Scientist: What surface does this nanobody cover on the dATP triphosphohydrolase of Acinetobacter phage SH-Ab 15497?

The target sequence is: MDKLNIRDILRAQDVTRWQIVRTKKQSVAEHTFAVQAVLMRLVPLLISTYTAPMKVGFEERLLCECIMGAFWHDIPEVITGDIASPVKRLIRDGGDITPLDDLEKKVDPAFIKCYTAAKPLTLAIIKCADLMEMVYHLNEYGDQRANSHSWRVQHGINNAFHEHIHNCSENFPAFKWDVAHGLLIEMLDPSQETDIDSIVNGI

The starting binder is: QLQLVESGGGLVQAGGSMRLSCAASGSDRLYNVGWHRQAPGKQRELVAAIFDIITNYDDSVKGRFTISRDNTKNTVYLQMNSLKVEDTAVYYCARPLGPRSGDLYWGQGTQVTVSS

In silico complex, binder last:
Amino acid sequence: MDKLNIRDILRAQDVTRWQIVRTKKQSVAEHTFAVQAVLMRLVPLLISTYTAPMKVGFEERLLCECIMGAFWHDIPEVITGDIASPVKRLIRDGGDITPLDDLEKKVDPAFIKCYTAAKPLTLAIIKCADLMEMVYHLNEYGDQRANSHSWRVQHGINNAFHEHIHNCSENFPAFKWDVAHGLLIEMLDPSQETDIDSIVNGI
Amino acid sequence: QLQLVESGGGLVQAGGSMRLSCAASGSDRLYNVGWHRQAPGKQRELVAAIFDIITNYDDSVKGRFTISRDNTKNTVYLQMNSLKVEDTAVYYCARPLGPRSGDLYWGQGTQVTVSS
Repeated sequence: MDKLNIRDILRAQDVTRWQIVRTKKQSVAEHTFAVQAVLMRLVPLLISTYTAPMKVGFEERLLCECIMGAFWHDIPEVITGDIASPVKRLIRDGGDITPLDDLEKKVDPAFIKCYTAAKPLTLAIIKCADLMEMVYHLNEYGDQRANSHSWRVQHGINNAFHEHIHNCSENFPAFKWDVAHGLLIEMLDPSQETDIDSIVNGI
Repeated sequence: QLQLVESGGGLVQAGGSMRLSCAASGSDRLYNVGWHRQAPGKQRELVAAIFDIITNYDDSVKGRFTISRDNTKNTVYLQMNSLKVEDTAVYYCARPLGPRSGDLYWGQGTQVTVSS
């Protein structure tokens, strides 16, 4: 299995998401960075709620795995493009999605190593941050008219987020997954933004 | 089989109050729900919605209707006060059909009739 040329990875800056939703264009690179930013806050919050004995280096290893997995999770899109989720679901339900899945796995061995073969906890945390980033993006840039298509998509993603953290609470009960909801609420509140003058003046 | 079940509708005098409930079967979570209504001869319209902790209301019901969610009962409520004859309609709760989809899954509706 050959690895992608670095120039192909860099094209993540050119692959555009949200093709069928009325919102600001977002590249795969922009989405990836935003997911990693969420993970930089989410992983320490989850670790702070961990009730079991913790091996030395567990937090650092988990964060590294999440960041690496998040980096690679959408890189196959430099080859496939961004295929809308409803289209993928239709093909899977009524046909055979195996050719697309097989193509994604051939793109670079790091996609398998860092993402598809990642531990269940790592994948659950990455999915959590992925959903949170999508809710944030649509909240900031989506059509906010009540009952618009973009607004309905945003609501559906937020429902999926809550279903996911409920499932995580059952599958990984050593963590209190409500901290992810708290972080999402903070992400959606523009009044939380830091005042640059406060930083400059040394608070 | 997931289903949305509305309850609480009926006949009420103008100026009165009524509370509608929307419950989901199974493990479905009702964090994002809209109440819609359809009056005779009119299009179905969004009346109130809850998006996580944020609520939205149509101007015609602001100050009279309150949407709320009880997470322990997995139920969304629409408290309707100071009811007017114009509020007569079939009320539906709706949730998003799935992630990244703009389609809605609808309950069967409950009739609210406001008599003068």

Colleague: It covers a mostly helical surface, centred on target residues W151 to E163, with H181 and I185 alongside. All structures and binding effects discussed here are computed, and none is measured. Each design is compared with the parent sequence, meaning the best design so far.

Scientist: What do P99→A, R100→K and L104→Y do together in the binder's CDR3 loop?

Colleague: Predicted binding is greatly reduced. In the parent, P99 rests on target A160, L104 on target R152, and R100 forms a salt bridge with target D130. The variant has no reliable placement, and no single mutation can be blamed.

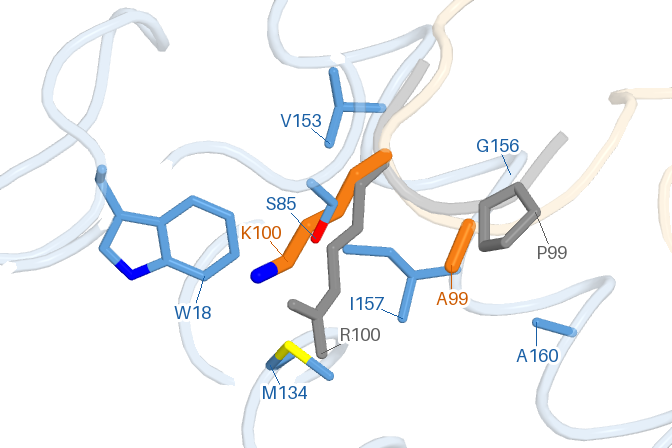
R100→K and P99→A near target S85, M134 and A160, with old side chains gray, new ones orange and target residues blue. The close-ups each come from a single predicted structure, whose polar contacts are dashed; the text follows the consensus of the predictions, so the two can differ.

Scientist: And G98→L, in the same loop?

Colleague: It scores far below the parent. Glycine only grazes target G156, and leucine leaves the binding position uncertain. The loop may need glycine's small size or backbone freedom.

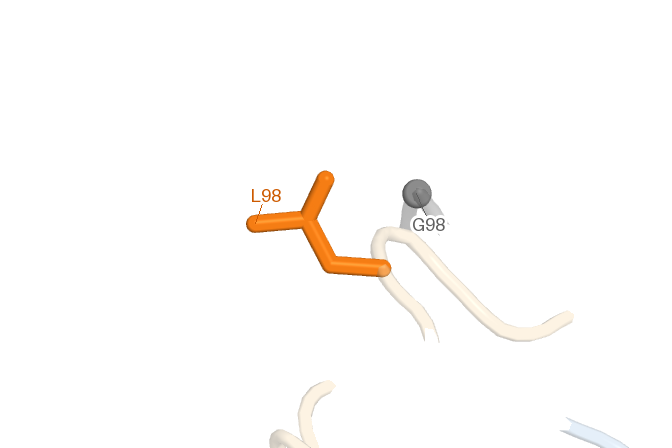
G98→L, with the old binder laid onto the new pose.

Scientist: What about P99→A alone?

Colleague: Predicted affinity is probably lower, so the parent stays. Proline's packing against target A160 gives way to glancing contacts. Elsewhere, binder D52 loses hydrogen bonds to target N158 and H162, which may outweigh a new one from binder S27 to target H166.

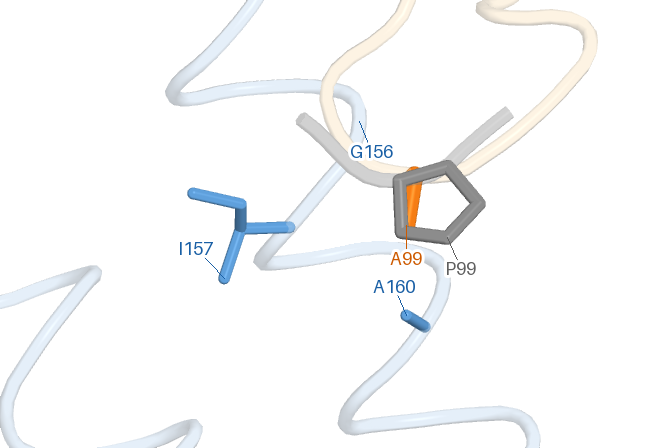
P99→A beside target G156, I157 and A160.

Scientist: Suppose P99→A comes with S101→P and, in CDR2, F51→Q?

Colleague: Predicted binding is improved, and this becomes the parent sequence. Q51 keeps phenylalanine's packing against target Q154 and N158 and adds a hydrogen bond to the H155 backbone. P101 settles against target R152 and V153, which serine only brushed, while A99 makes light contact. The binder also shifts, easing a like-charge approach between its D28 and target E163. This design alone cannot apportion the credit.

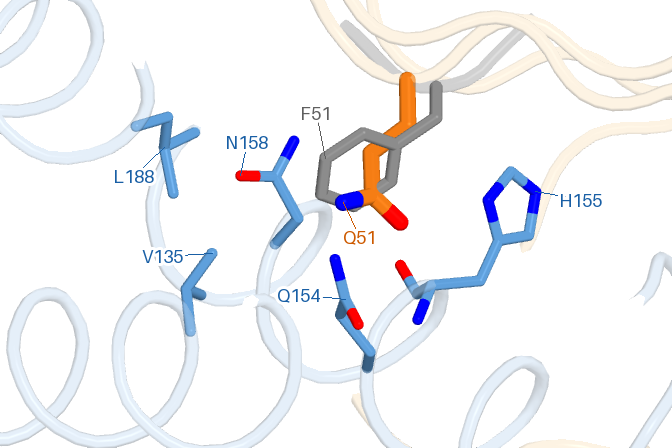
F51→Q among target Q154, H155 and N158.

Scientist: How does Y31→T fare in CDR1?

Colleague: It is expected to be a much weaker binder. Tyrosine lies against target H162 and H181, whereas threonine yields no dependable complex. It is probably too short to replace the ring between those histidines.

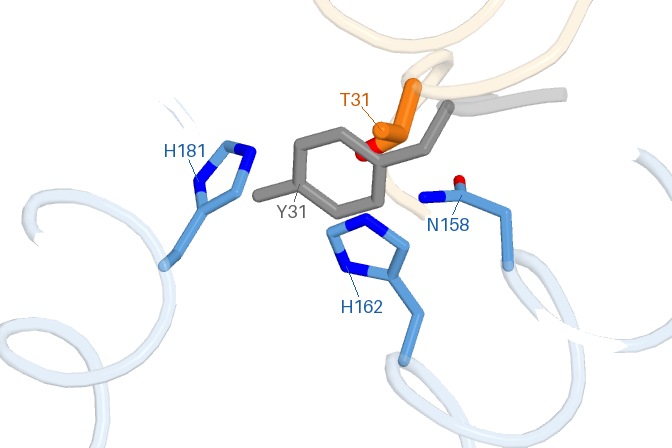
Y31→T near target N158, H162 and H181.

Scientist: And nearby V33→N?

Colleague: That scores below the parent. Both side chains merely skim target H155, so direct contacts explain little. Neighbouring binder N32 loses its packing on that histidine, suggesting an indirect effect on the loop.

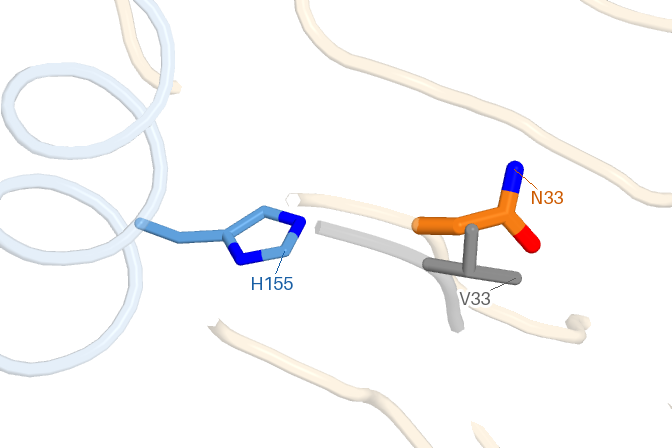
V33→N beside target H155.

Scientist: What if V33→L joins the CDR2 mutations D52→T and I54→Y?

Colleague: Predicted affinity is far lower, with no trustworthy binding geometry. V33 and I54 hardly touch the target in the parent, but D52 hydrogen-bonds to target N158, H162 and H181. Losing that network is a plausible cause, though the mutations are not separated here.

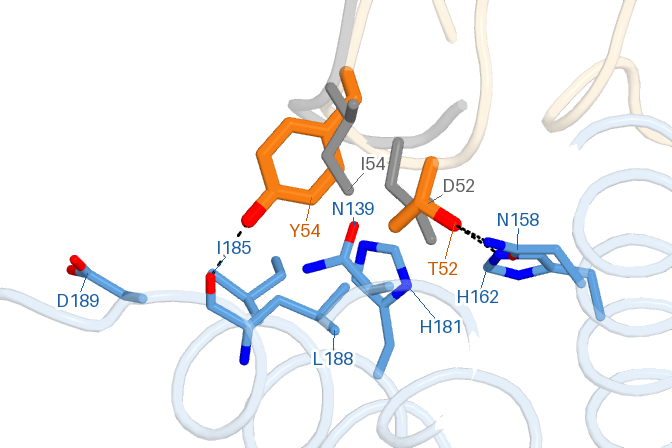
D52→T and I54→Y near target N139, N158, H162 and H181.

Scientist: How about I54→Q with P96→H and G98→R in CDR3?

Colleague: This design scores far below the parent and cannot be placed with confidence. In the parent, P96 sits against target H155 and N159, and the backbones of P96 and G98 both bond to N159, with G98 also reaching target E163. Larger side chains could disrupt that close approach, but their individual effects are unknown.

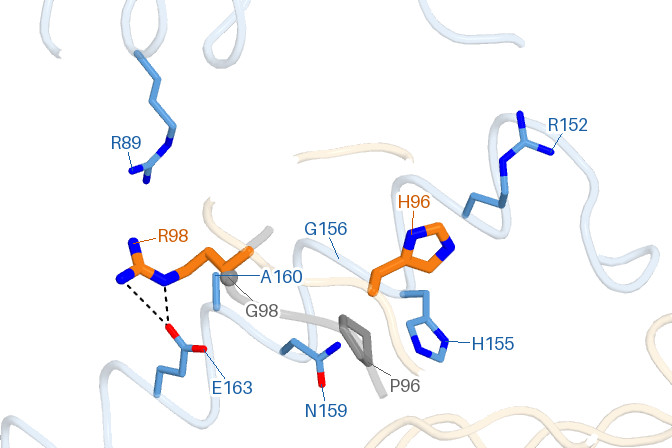
G98→R and P96→H near target H155, N159 and E163.

Scientist: What does D52→V do by itself?

Colleague: It sharply reduces predicted binding, leaving the pose unresolved. Valine's side chain cannot make aspartate's hydrogen bonds to target N158, H162 and H181, which supports the idea that this polar network anchors CDR2.

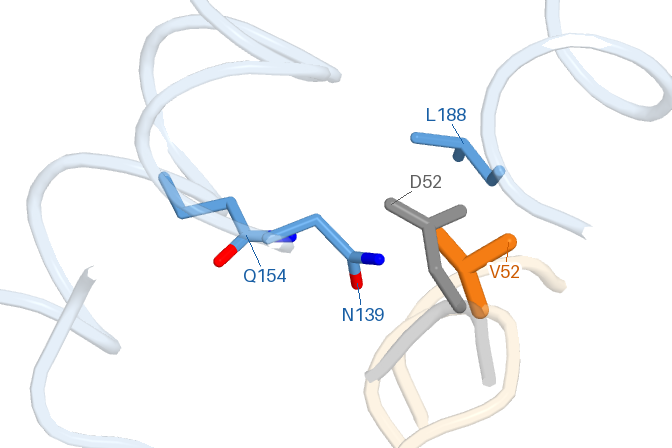
D52→V, with the old binder laid onto the new pose, near target N139, Q154 and L188.

Scientist: And Q51→Y next door?

Colleague: A much weaker binder is expected. Glutamine fits against target Q154 and N158 and bonds to the H155 backbone, while tyrosine gives no convincing arrangement. A rigid aromatic ring may suit this polar patch less well than a flexible amide.

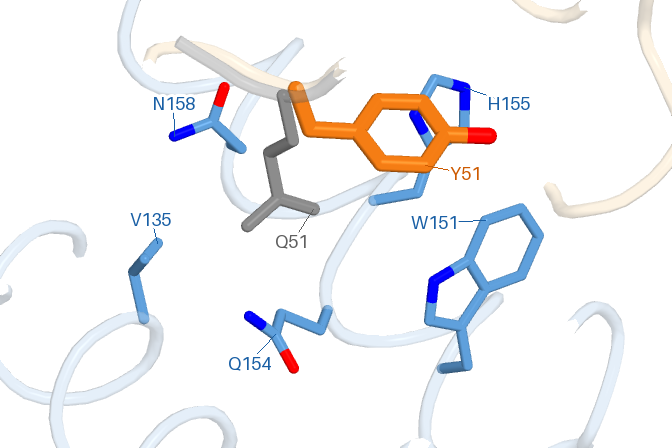
Q51→Y among target W151, Q154, H155 and N158.

Scientist: What happens with L104→Y alone, late in CDR3?

Colleague: Predicted affinity is higher, and the mutation is carried forward. Leucine has no consistent target contact in this parent, whereas tyrosine lightly touches target W151, R152 and H155. Its longer reach may help, although such faint contacts are only a partial explanation. The same mutation appeared in the first design, so a combination can conceal a useful member.

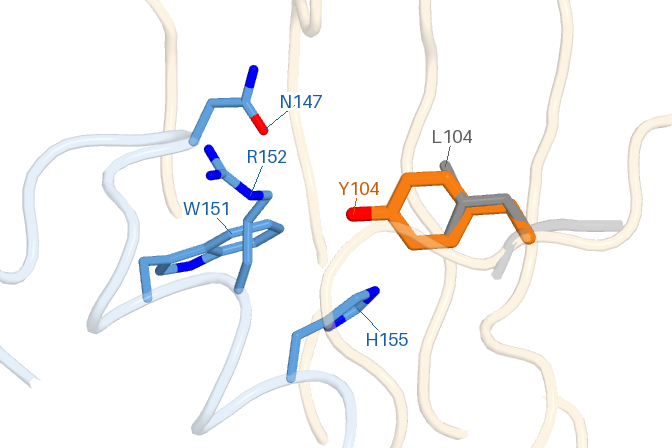
L104→Y near target N147, W151, R152 and H155.

Scientist: What about L97→K, also in CDR3?

Colleague: It scores above the parent and replaces it. Both leucine and lysine just graze target N159, so the contacts do not explain the gain. A charged side chain might be more comfortable if this position faces water, but that is conjecture.

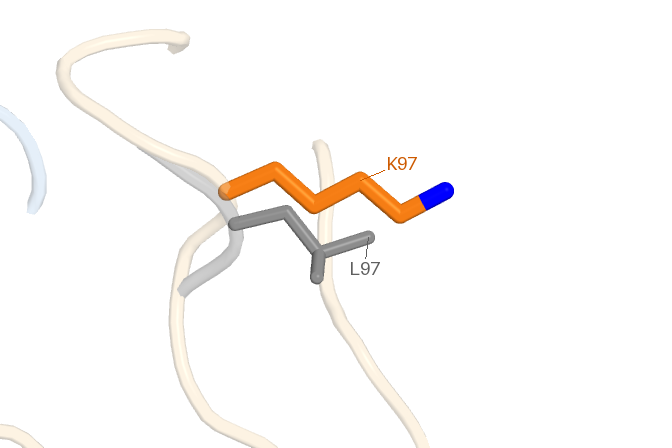
L97→K, with no target residue close enough to be drawn.

Scientist: Suppose Q51→F restores the starting residue?

Colleague: Predicted binding is greatly reduced. Glutamine now packs against target Q154 and N158 without its earlier hydrogen bond. Phenylalanine adds target W151 and H155, but binder N32 loses packing on target N158 and N159, as does binder D52 on target H162. The ring seems to gain contacts at its neighbours' expense. Both aromatics tried here fall well short of glutamine.

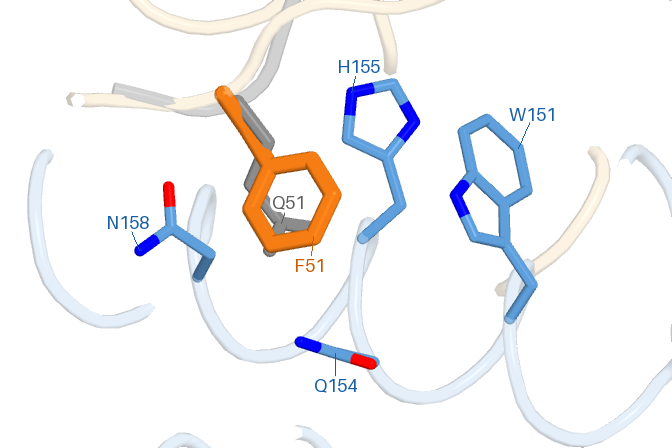
Q51→F among target W151, Q154, H155 and N158.

Scientist: How does D52→Y compare?

Colleague: It scores far below the parent. Tyrosine spreads over a hydrophobic patch including target F161, L184 and L188 and keeps a hydrogen bond to H181, but loses those to N158 and H162. Binder N32 also loses its bond to the side chain of target N158, bonding to the backbone instead. Extra packing apparently cannot replace aspartate's compact network.

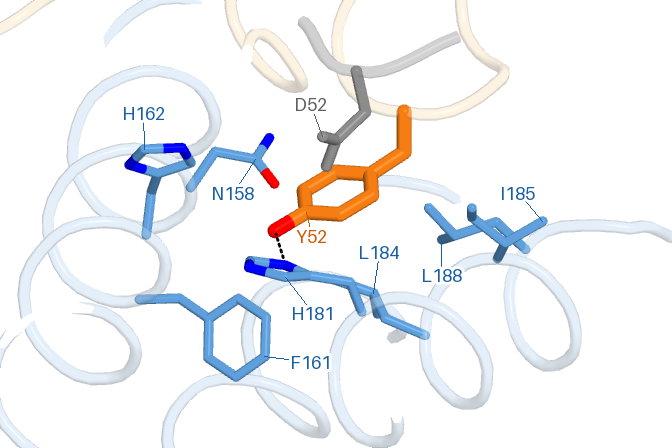
D52→Y among target N158, F161, H162, H181 and L188.

Scientist: What of S27→Y and Y31→L in CDR1, together with I54→T?

Colleague: That design is expected to be a weaker binder. Y27 packs against target H166, which serine only brushed. However, L31 keeps target H162 while losing H181, and T54 gives up isoleucine's light contacts. The loss at position 31 fits the earlier threonine result, though any of these mutations could contribute.

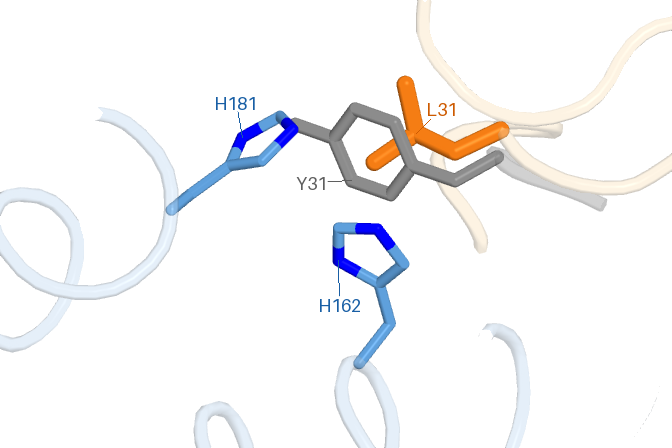
Y31→L beside target H162 and H181.

Scientist: And Y104→W?

Colleague: Predicted affinity is lower. Tryptophan presses against target W151 and H155, where tyrosine makes only light contact, yet binder D52 loses packing on target H162. The larger ring may alter how the binder sits, but the contacts leave the cause unclear.

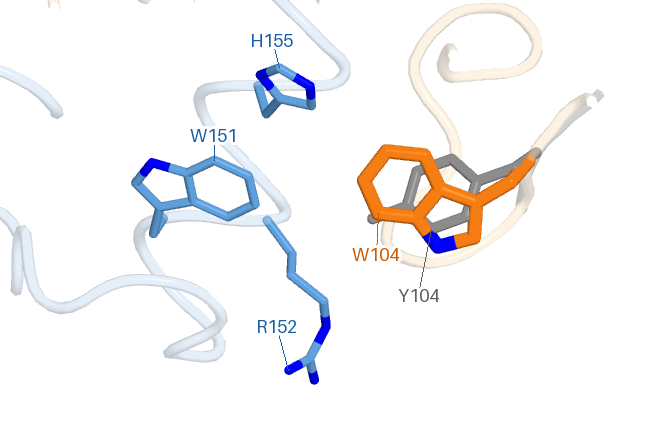
Y104→W near target W151, R152 and H155.

Scientist: What does P96→L do in CDR3?

Colleague: Predicted binding is strongly reduced. Leucine retains contact with target H155 and the backbone hydrogen bond to N159, but loses proline's packing on G156 and N159. Binder N56 also loses a hydrogen bond to target W151. Proline's ring probably holds the loop in a shape that fits this helix.

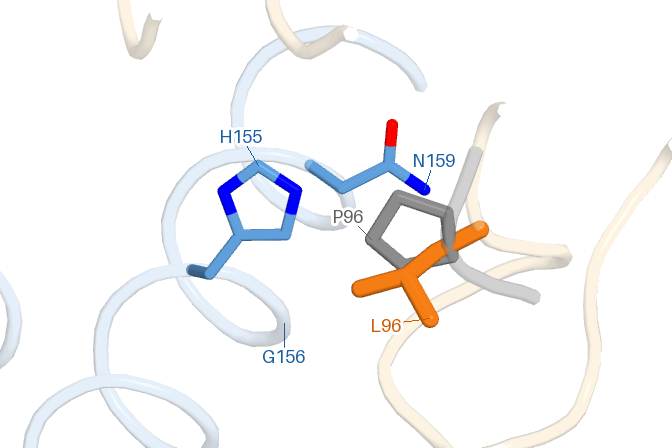
P96→L beside target H155, G156 and N159.

Scientist: Which design is best overall?

Colleague: The one carrying F51→Q, L97→K, P99→A, S101→P and L104→Y. It scores far above the start, and its interface is predicted with confidence.

Its sequence is: QLQLVESGGGLVQAGGSMRLSCAASGSDRLYNVGWHRQAPGKQRELVAAIQDIITNYDDSVKGRFTISRDNTKNTVYLQMNSLKVEDTAVYYCARPKGARPGDYYWGQGTQVTVSS

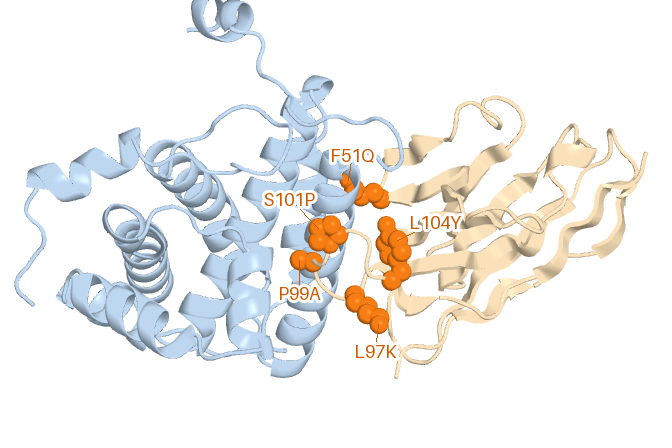
The whole final complex, with the target pale blue, the binder pale orange and side chains that differ from the start as orange spheres.

Scientist: So what does this target want from a binder?

Colleague: The predictions favor compact polar groups around target N158. Binder D52 bonds to it and to target H162 and H181, binder N32 bonds to it too, and Q51 packs alongside. An aromatic Y31 covers those histidines. Toward the edges, binder L46, A49 and N56 gather around target W151, and binder I53 meets target I185.

In CDR3, they favor proline at 96 and glycine at 98, whose backbones bond to target N159, with binder R95 pairing with target E163. Lysine is preferred to leucine at 97, and tyrosine to either leucine or tryptophan at 104. A99 and P101 rest on the same helix, though neither shows a benefit in isolation.

The predictions argue against phenylalanine or tyrosine at 51, replacing D52, shrinking Y31, and adding bulk at 96 or 98. Extra packing by one side chain is a poor guide on this surface when contacts elsewhere give way.